Minibinder variants against hydrogenase maturation factor HypA

The target was the hydrogenase maturation factor HypA from Pseudomonadota.

Target sequence: MHELTIASSLIELASDHASRNGRGRVTGMHVRLGVMCGIARSLYFCFGPATRGTRCEGAKLHIEEVPLTIFCEHCAEARSPLSLSNLRCPDCGRPSRKVLSGREMELTHIELEDEPPQPAAQARQTLQ

Starting binder sequence: NPNEERRTVYFTQREIGDRARLIFELYEGDDPEPEKTLIIEVPYDADDPAPVFMESIRVLFAFQ

Backbone model:
């Protein structure tokens, strides 16, 4: 399942970046997800926990969901099917093999602030 | 301009066969041209885009 793979990979990424080695703080992360991926809600849920202890902690996740479109060869037009499970032209009813959008899984950009790290923040915290 | 101290890294992914070209561009505020560009190529599987998606996040964390 793609949603479980993405969530697991985010948790692993957070483990790999637990230290604050880079410069600047990430304040926003922007992604494009096609509706056929079906992971937007899970990604929103996992993002906060996955970013703890990283330069992304506290960052806002922005997801652009990209709608499903197909190319109907009979109509010679881009169409929006009525169902994600039935890729048929809503006008002529014919199935289409050509998906134009709806399967994207891409980062688009991140926003940064160039604030110095605060090295004393971890001096004697014994939080569990 | 409230954005002058904000930096943005844009990501572009272009698939070429079994490889993806990842393009990272750092912008200062609203400048029309990037201050820094990084281009890398990685293996890509159209049936499983998640590994490249996660690698792009990893590279963005390291890219300035």
């Amino acid at each position: 399942m793609h949603e479980l793979t993405i969530a697991s990979s985010l948790i692993e990424l957070a483990s790999d970046h637990a230290s604050r080695n880079g410069r600047g703080r990430v304040t926003g992360m922007h992604v494009r997800l096609g509706v056929m991926c079906g992971i937007a809600r899970s990604l929103y849920f996992c993002f906060g926990p996955a970013t703890r202890g990283t330069r992304c902690e506290g960052a806002k996740l922005h997801i652009e969901e990209v709608p499903l479109t197909i190319f109907c060869e009979h109509c010679a037009e881009a169409r929006s099917p009525l169902s994600l499970s039935n890729l048929r032209c809503p006008d002529c009813g014919r199935p289409s093999r050509k998906v134009l959008s709806g399967r994207e899984m891409e980062l688009t950009h991140i926003e940064l602030e160039d604030e110095p790290p605060q090295p004393a923040a971890q001096a004697r915290q014994t939080l569990q | 301009n409230p954005n002058e101290e904000r930096r943005t890294v844009y990501f572009t992914q272009r698939e070429i066969g079994d490889r993806a070209r990842l393009i990272f561009e750092l912008y200062e505020g609203d400048d029309p041209e990037p201050e820094k560009t990084l281009i890398i190529e990685v293996p890509y599987d159209a049936d499983d885009p998640a590994p490249v998606f996660m690698e792009s996040i990893r590279v963005l964390f390291a890219f300035q």

All structures and effects described here were predicted by a structural model and have not been verified by experiment.

In the starting binder, which served as the first template, E5N was predicted to boost binding. Glu5, in a binder loop, had no stable contact with HypA, whereas Asn5 formed a backbone-to-backbone hydrogen bond with target Asp114. Such a bond needs no particular side chain, so the benefit may have come from removing a negative charge near the aspartate. This mutant became the template.

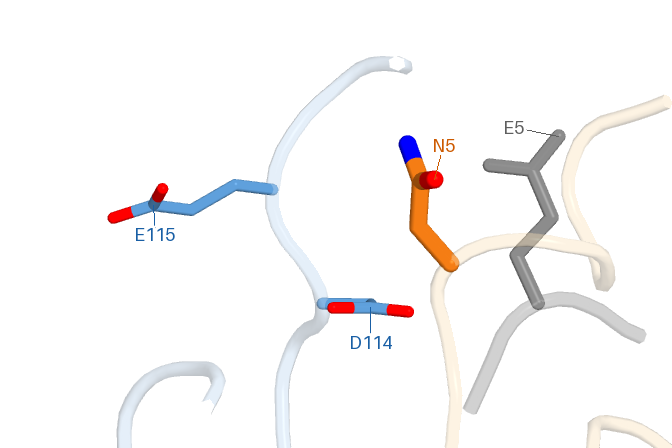
E5N near target Asp114 and Glu115, with the old side chain in gray, the new one in orange and target residues in blue. The close-ups each come from a single predicted structure, whose polar contacts are dashed; the discussion ignores those that don't recur across predictions.

When P49W was introduced into the template, predicted binding was greatly weakened. Pro49, in the binder's helix, had rested against target Met105, and with tryptophan there the model could not place the binder reliably. The large indole may not have fitted a space suited to the compact proline ring, although there were no dependable new contacts to confirm this. Pro49 was retained.

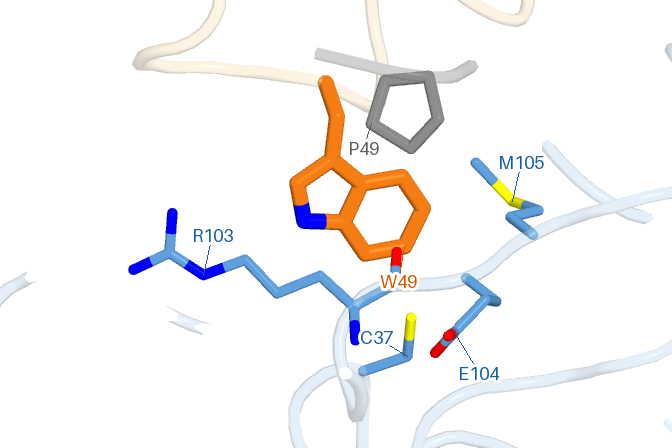
P49W with target Cys37, Arg103, Glu104 and Met105.

For modelled binding to the target, F53W was harmful. Phe53, a turn further along the helix, had packed against target strand residues Val31, Met105 and Glu106. The mutant gave no trustworthy binding arrangement. Since tryptophan is also aromatic and largely nonpolar, the loss suggested a site sensitive to the size and shape of the ring. The mutation was dropped.

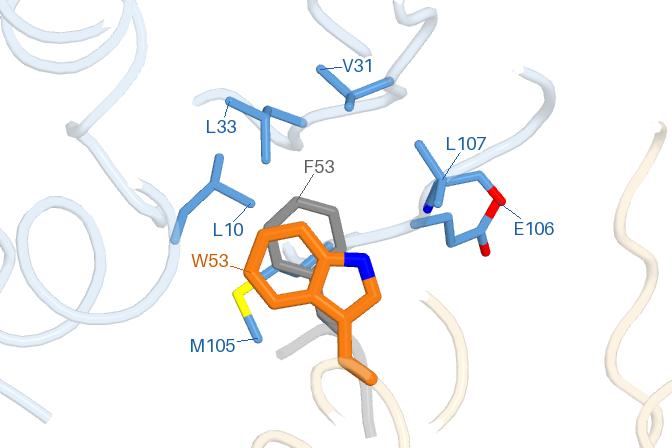
F53W with target Leu10, Val31, Leu33 and Met105 to Leu107.

The E28R mutant was predicted to have enhanced affinity. Glu28, on the binder's second strand, had made no lasting contact with the target, but Arg28 formed a salt bridge with target Asp114. Replacing an acid with a long, positively charged side chain probably suited this acidic loop of HypA. E28R joined E5N in the template.

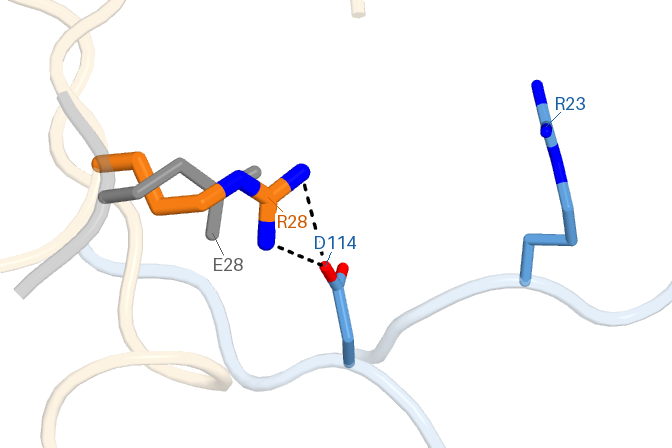
E28R with target Arg23 and Asp114.

Under Y10R, the computed interface became weaker. Tyr10, on the binder's first strand, had lain against target His109, and Arg10 did the same, so the contacts alone did not explain the loss. A flat aromatic ring may be a better partner for the histidine than a flexible, charged chain. The template kept Tyr10.

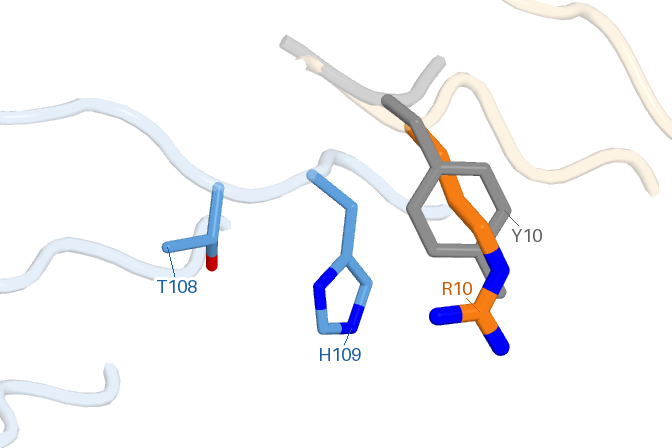
Y10R with target Thr108 and His109.

In this binder, E55A did not appreciably alter predicted binding. Glu55 in the helix had no regular partner, while Ala55 packed against target helix residues Ile6, Ala7 and Leu10 as the binder shifted position. Binder Phe11 and Phe24 gained packing against target Thr108 and Leu10, respectively, and binder Lys36 came near the similarly charged target Arg20. Meanwhile, target Asp114 lost its salt bridge with binder Arg28 and its packing with binder Arg7, and binder Phe53 left target Leu107. The gains and losses appeared to cancel, and the mutation was not kept.

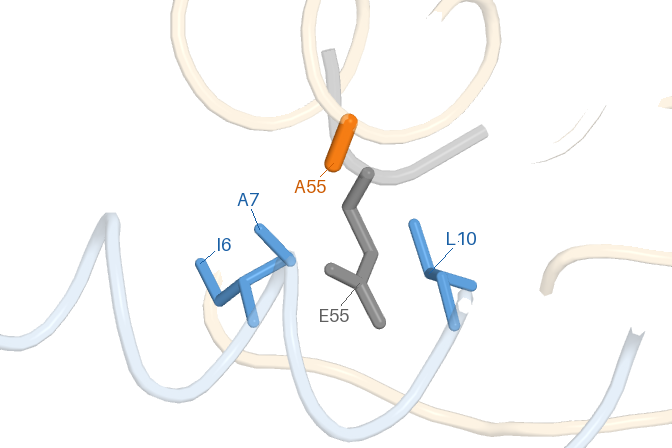
E55A with target Ile6, Ala7 and Leu10, the old binder superimposed on the new pose.

When F11V was introduced into the template, predicted binding was greatly improved. Phe11, on the first strand, had packed against target Leu107 and shared a backbone hydrogen bond with target Thr108. Val11 kept only the hydrogen bond. Elsewhere, binder Gln13 gained contact with target Glu106 and binder Arg58 with target His17, although binder Arg7 approached the positive charge of target Arg55. Valine branches at its beta carbon and favors strands, so it may have supported the strand pairing while letting the binder settle better than the bulky ring had allowed. F11V was carried forward with E5N and E28R.

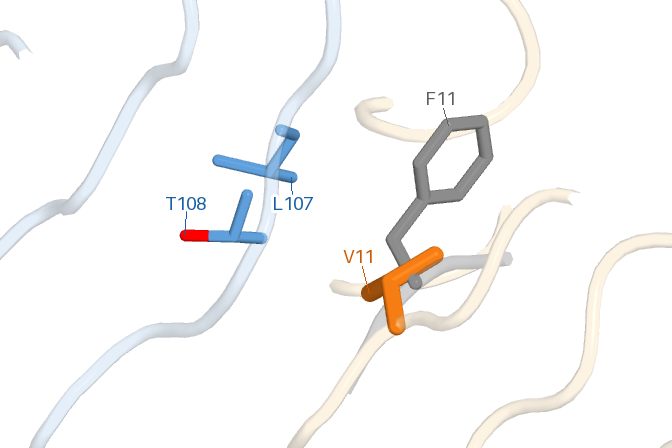
F11V with target Leu107 and Thr108.

For predicted binding, L60A was of little consequence. Leu60 in the helix had packed against target Leu107 and Ile110, which Ala60 hardly reached. Binder Ile57 picked up contacts with target Met29 and Leu107, and binder Arg7 was no longer close to target Arg55. These adjustments may have compensated for the lost hydrophobic surface. The template kept Leu60.

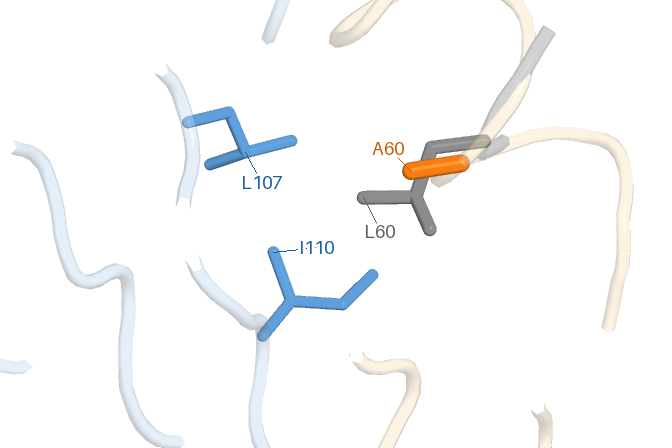
L60A with target Leu107 and Ile110.

The N5D mutant had a lower computed affinity. Asp5 preserved the loop's backbone hydrogen bond with target Asp114 and also packed against that residue, but this put two negative charges close together. Asparagine and aspartate are nearly identical in size and shape, which made repulsion the likely cause. Asn5 stayed in the template.

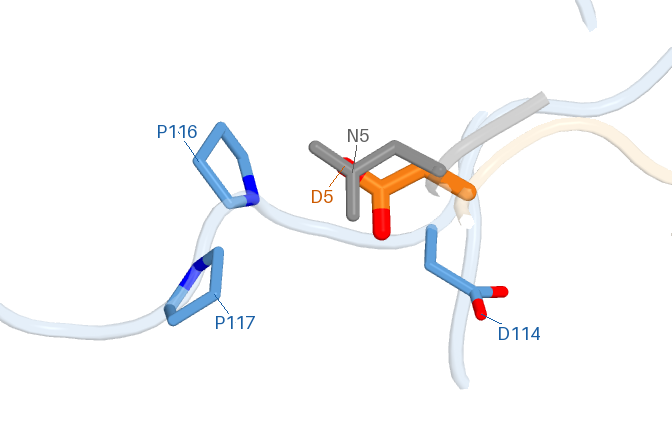
N5D with target Asp114, Pro116 and Pro117.

Under E4R, the modelled interface became neither clearly stronger nor weaker. Neither Glu4 nor Arg4, in the same binder loop, held a persistent contact with HypA. Reversing a charge apparently mattered little where the side chain had no partner, even directly beside a sensitive position. The mutation was not adopted.

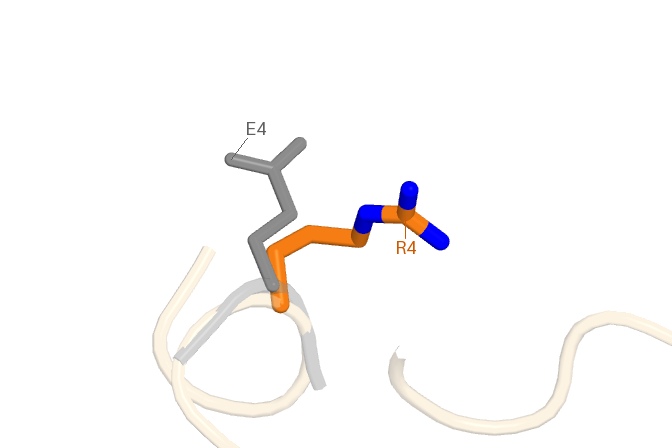
E4R, with no target residue near enough to be drawn.

In this binder, V9L was predicted to reduce binding. Like Val9 in the middle of the first strand, Leu9 packed against target Ile110 and made a backbone hydrogen bond with it. Binder Gln64 lost its contact with target Leu112, while binder Ala50 gained one with target Met105 and binder Arg7 moved away from target Arg55. These mixed changes gave no clear explanation, but the longer leucine, lacking a beta branch, may have fitted the paired strands less well. Val9 was retained.

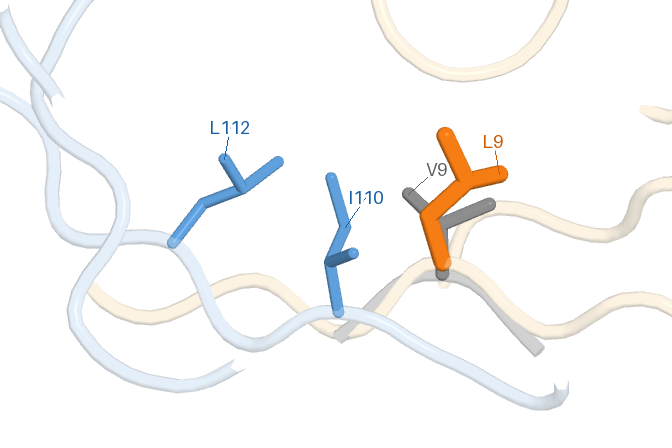
V9L with target Ile110 and Leu112.

When N5E restored the starting residue to the template's loop, predicted binding was weakened. This time Glu5 made the backbone hydrogen bond with target Asp114, just as Asn5 did, so that bond alone could not account for the advantage of asparagine. Both acidic residues had fared worse than the neutral amide, pointing to a cost for negative charge here. The template kept Asn5.

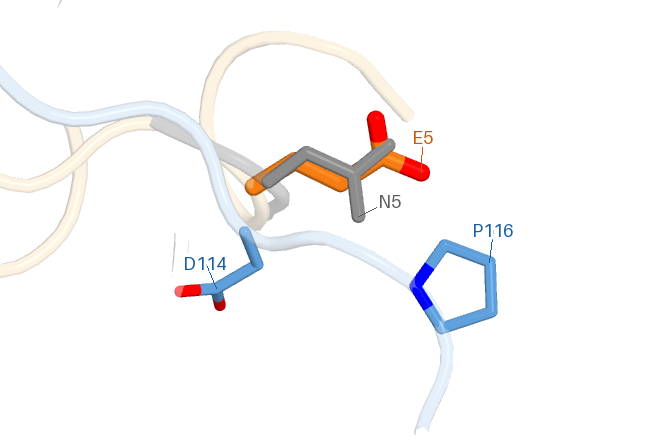
N5E with target Asp114 and Pro116.

For computed binding to the target, V11I made little difference. Ile11 maintained the first strand's backbone hydrogen bond with target Thr108 and added packing against target Leu107 and Thr108, while binder Arg58 lost contact with target His17. Phenylalanine had also touched Leu107, so a modestly sized, beta-branched side chain seemed more important than that contact. Val11 remained in place.

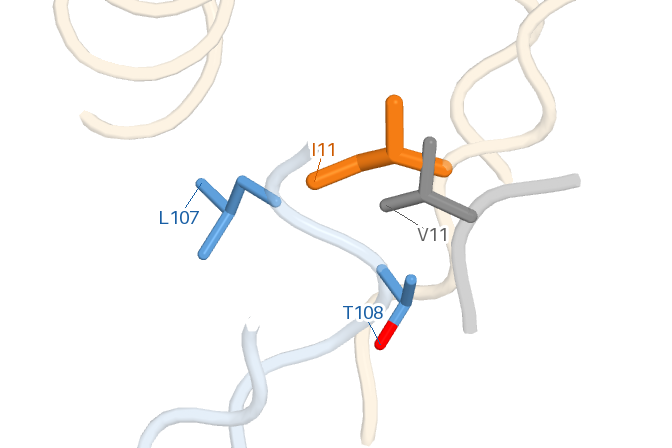
V11I with target Leu107 and Thr108.

The I57V mutant was predicted to roughly preserve affinity. Ile57 in the binder's helix had touched target Ala14, whereas Val57 lay against Leu10 and Leu13 on the same target helix. Binder Ala50 gained contact with target Met105, and binder Arg58 parted from target His17. This nonpolar surface appeared to accommodate either branched side chain through a change of partners. The template was left as it was.

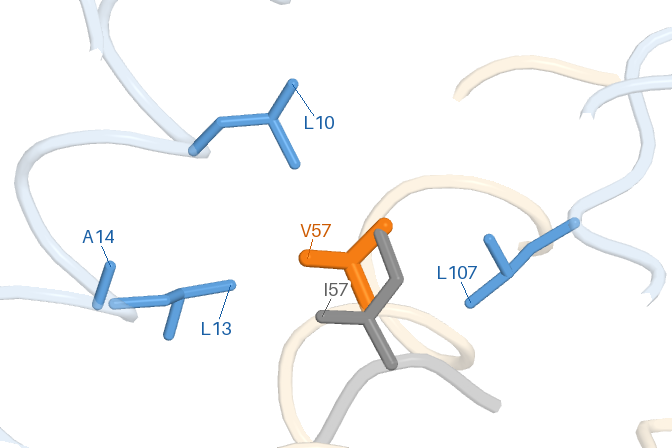
I57V with target Leu10, Leu13, Ala14 and Leu107.

Under R58T, the predicted strength of the interface stayed about the same. Arg58 in the helix had leaned on target His17, and the much shorter Thr58 kept that contact. Neither the reach nor the positive charge of arginine seemed necessary here. The mutation was not carried forward.

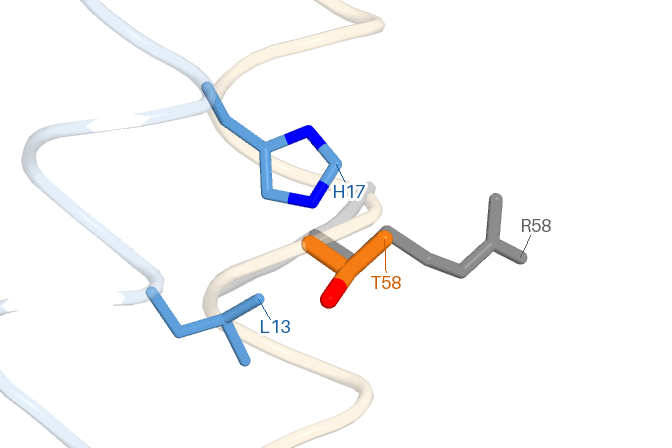
R58T with target Leu13 and His17.

In this binder, R7Y reduced modelled binding. Arg7, on the first strand, had formed a salt bridge with target Asp114 and a hydrogen bond to the backbone of target Arg23. Tyr7 lost both, though it still packed against target Leu112 and Asp114 and kept the backbone hydrogen bond with Leu112. Binder Gln64 also lost contact with target Leu112. The arginine's polar interactions probably outweighed any repulsion from nearby target Arg55, and Arg7 was retained.

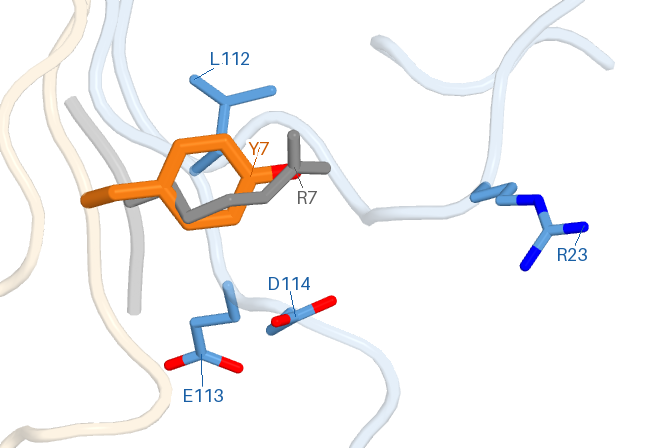
R7Y with target Arg23, Leu112, Glu113 and Asp114.

When T8S was introduced into the template, predicted binding was left essentially unchanged. Thr8, on the first strand, had packed against target His109, while Ser8 only grazed target Ile110 and Glu111. The packing afforded by threonine's extra methyl group apparently contributed little. The template kept Thr8.

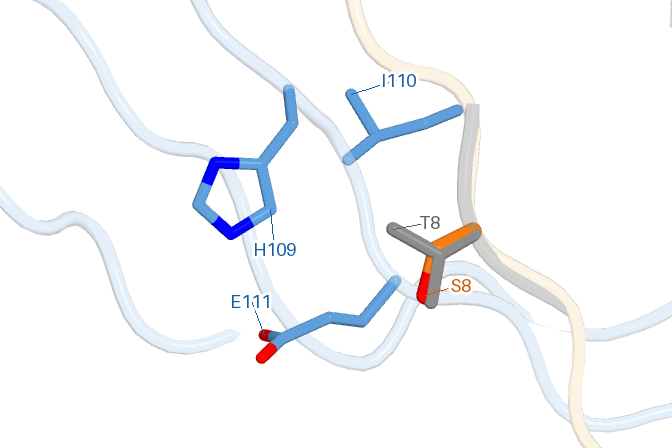
T8S with target His109, Ile110 and Glu111.

For predicted binding to the target, F53H was severely harmful. In this template, Phe53 reached from the helix to target Leu10, Val31, Met105, Glu106 and Leu107. With histidine, the model found no reliable placement for the binder. A smaller, polar ring was probably a poor match for this mostly hydrophobic site. Taken with F53W, this suggested that both the size and the nonpolar character of phenylalanine mattered. The mutation was dropped.

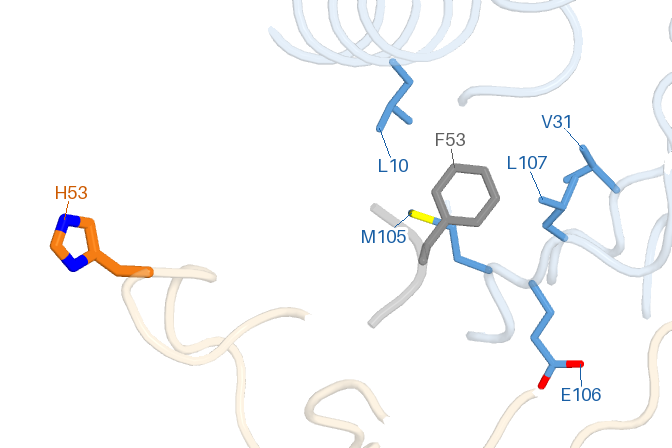
F53H superimposed on the template's pose, with target Leu10, Val31 and Met105 to Leu107.

The best design overall carried E5N, F11V and E28R. It was predicted to bind far better than the starting binder, and its interface was modelled with confidence.

Final binder sequence: NPNENRRTVYVTQREIGDRARLIFELYRGDDPEPEKTLIIEVPYDADDPAPVFMESIRVLFAFQ

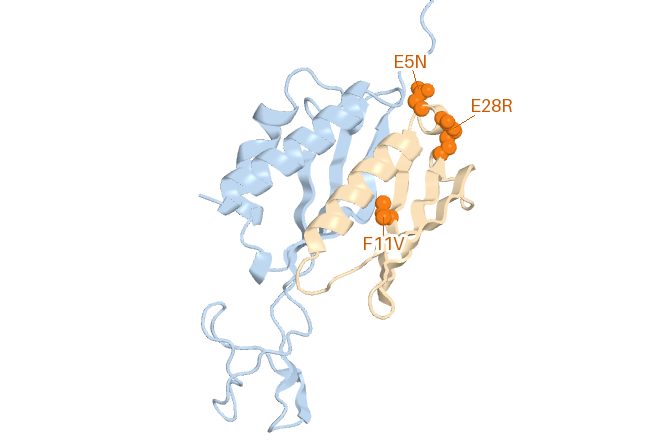
The final complex, with the target in pale blue, the binder in pale orange and the side chains that differ from the start as orange spheres.

The predictions favored a binder that paired one strand with HypA, through backbone hydrogen bonds from binder positions 7, 9 and 11 to target Leu112, Ile110 and Thr108. Beta-branched side chains suited this strand, with valine preferred to leucine at position 9, and valine or isoleucine to phenylalanine at 11. At position 10, tyrosine was a better partner than arginine for target His109. Around target Asp114, the predictions favored arginines at binder positions 7 and 28 for salt bridges, with a neutral asparagine at 5.

On the binder's helix, they favored compact Pro49 against target Met105 and Phe53 in the hydrophobic site between the target's helix and strands. Binder Met54 and Phe61 also packed against the target but were not varied. Smaller residues were individually tolerated at binder positions 8, 55, 57, 58 and 60, as was a charge reversal at 4, without clear gain. The main things to avoid, as modelled, were acidic side chains near target Asp114, loss of the arginine at binder position 7, bulky rings at 11 or 49, and a larger or more polar ring at 53.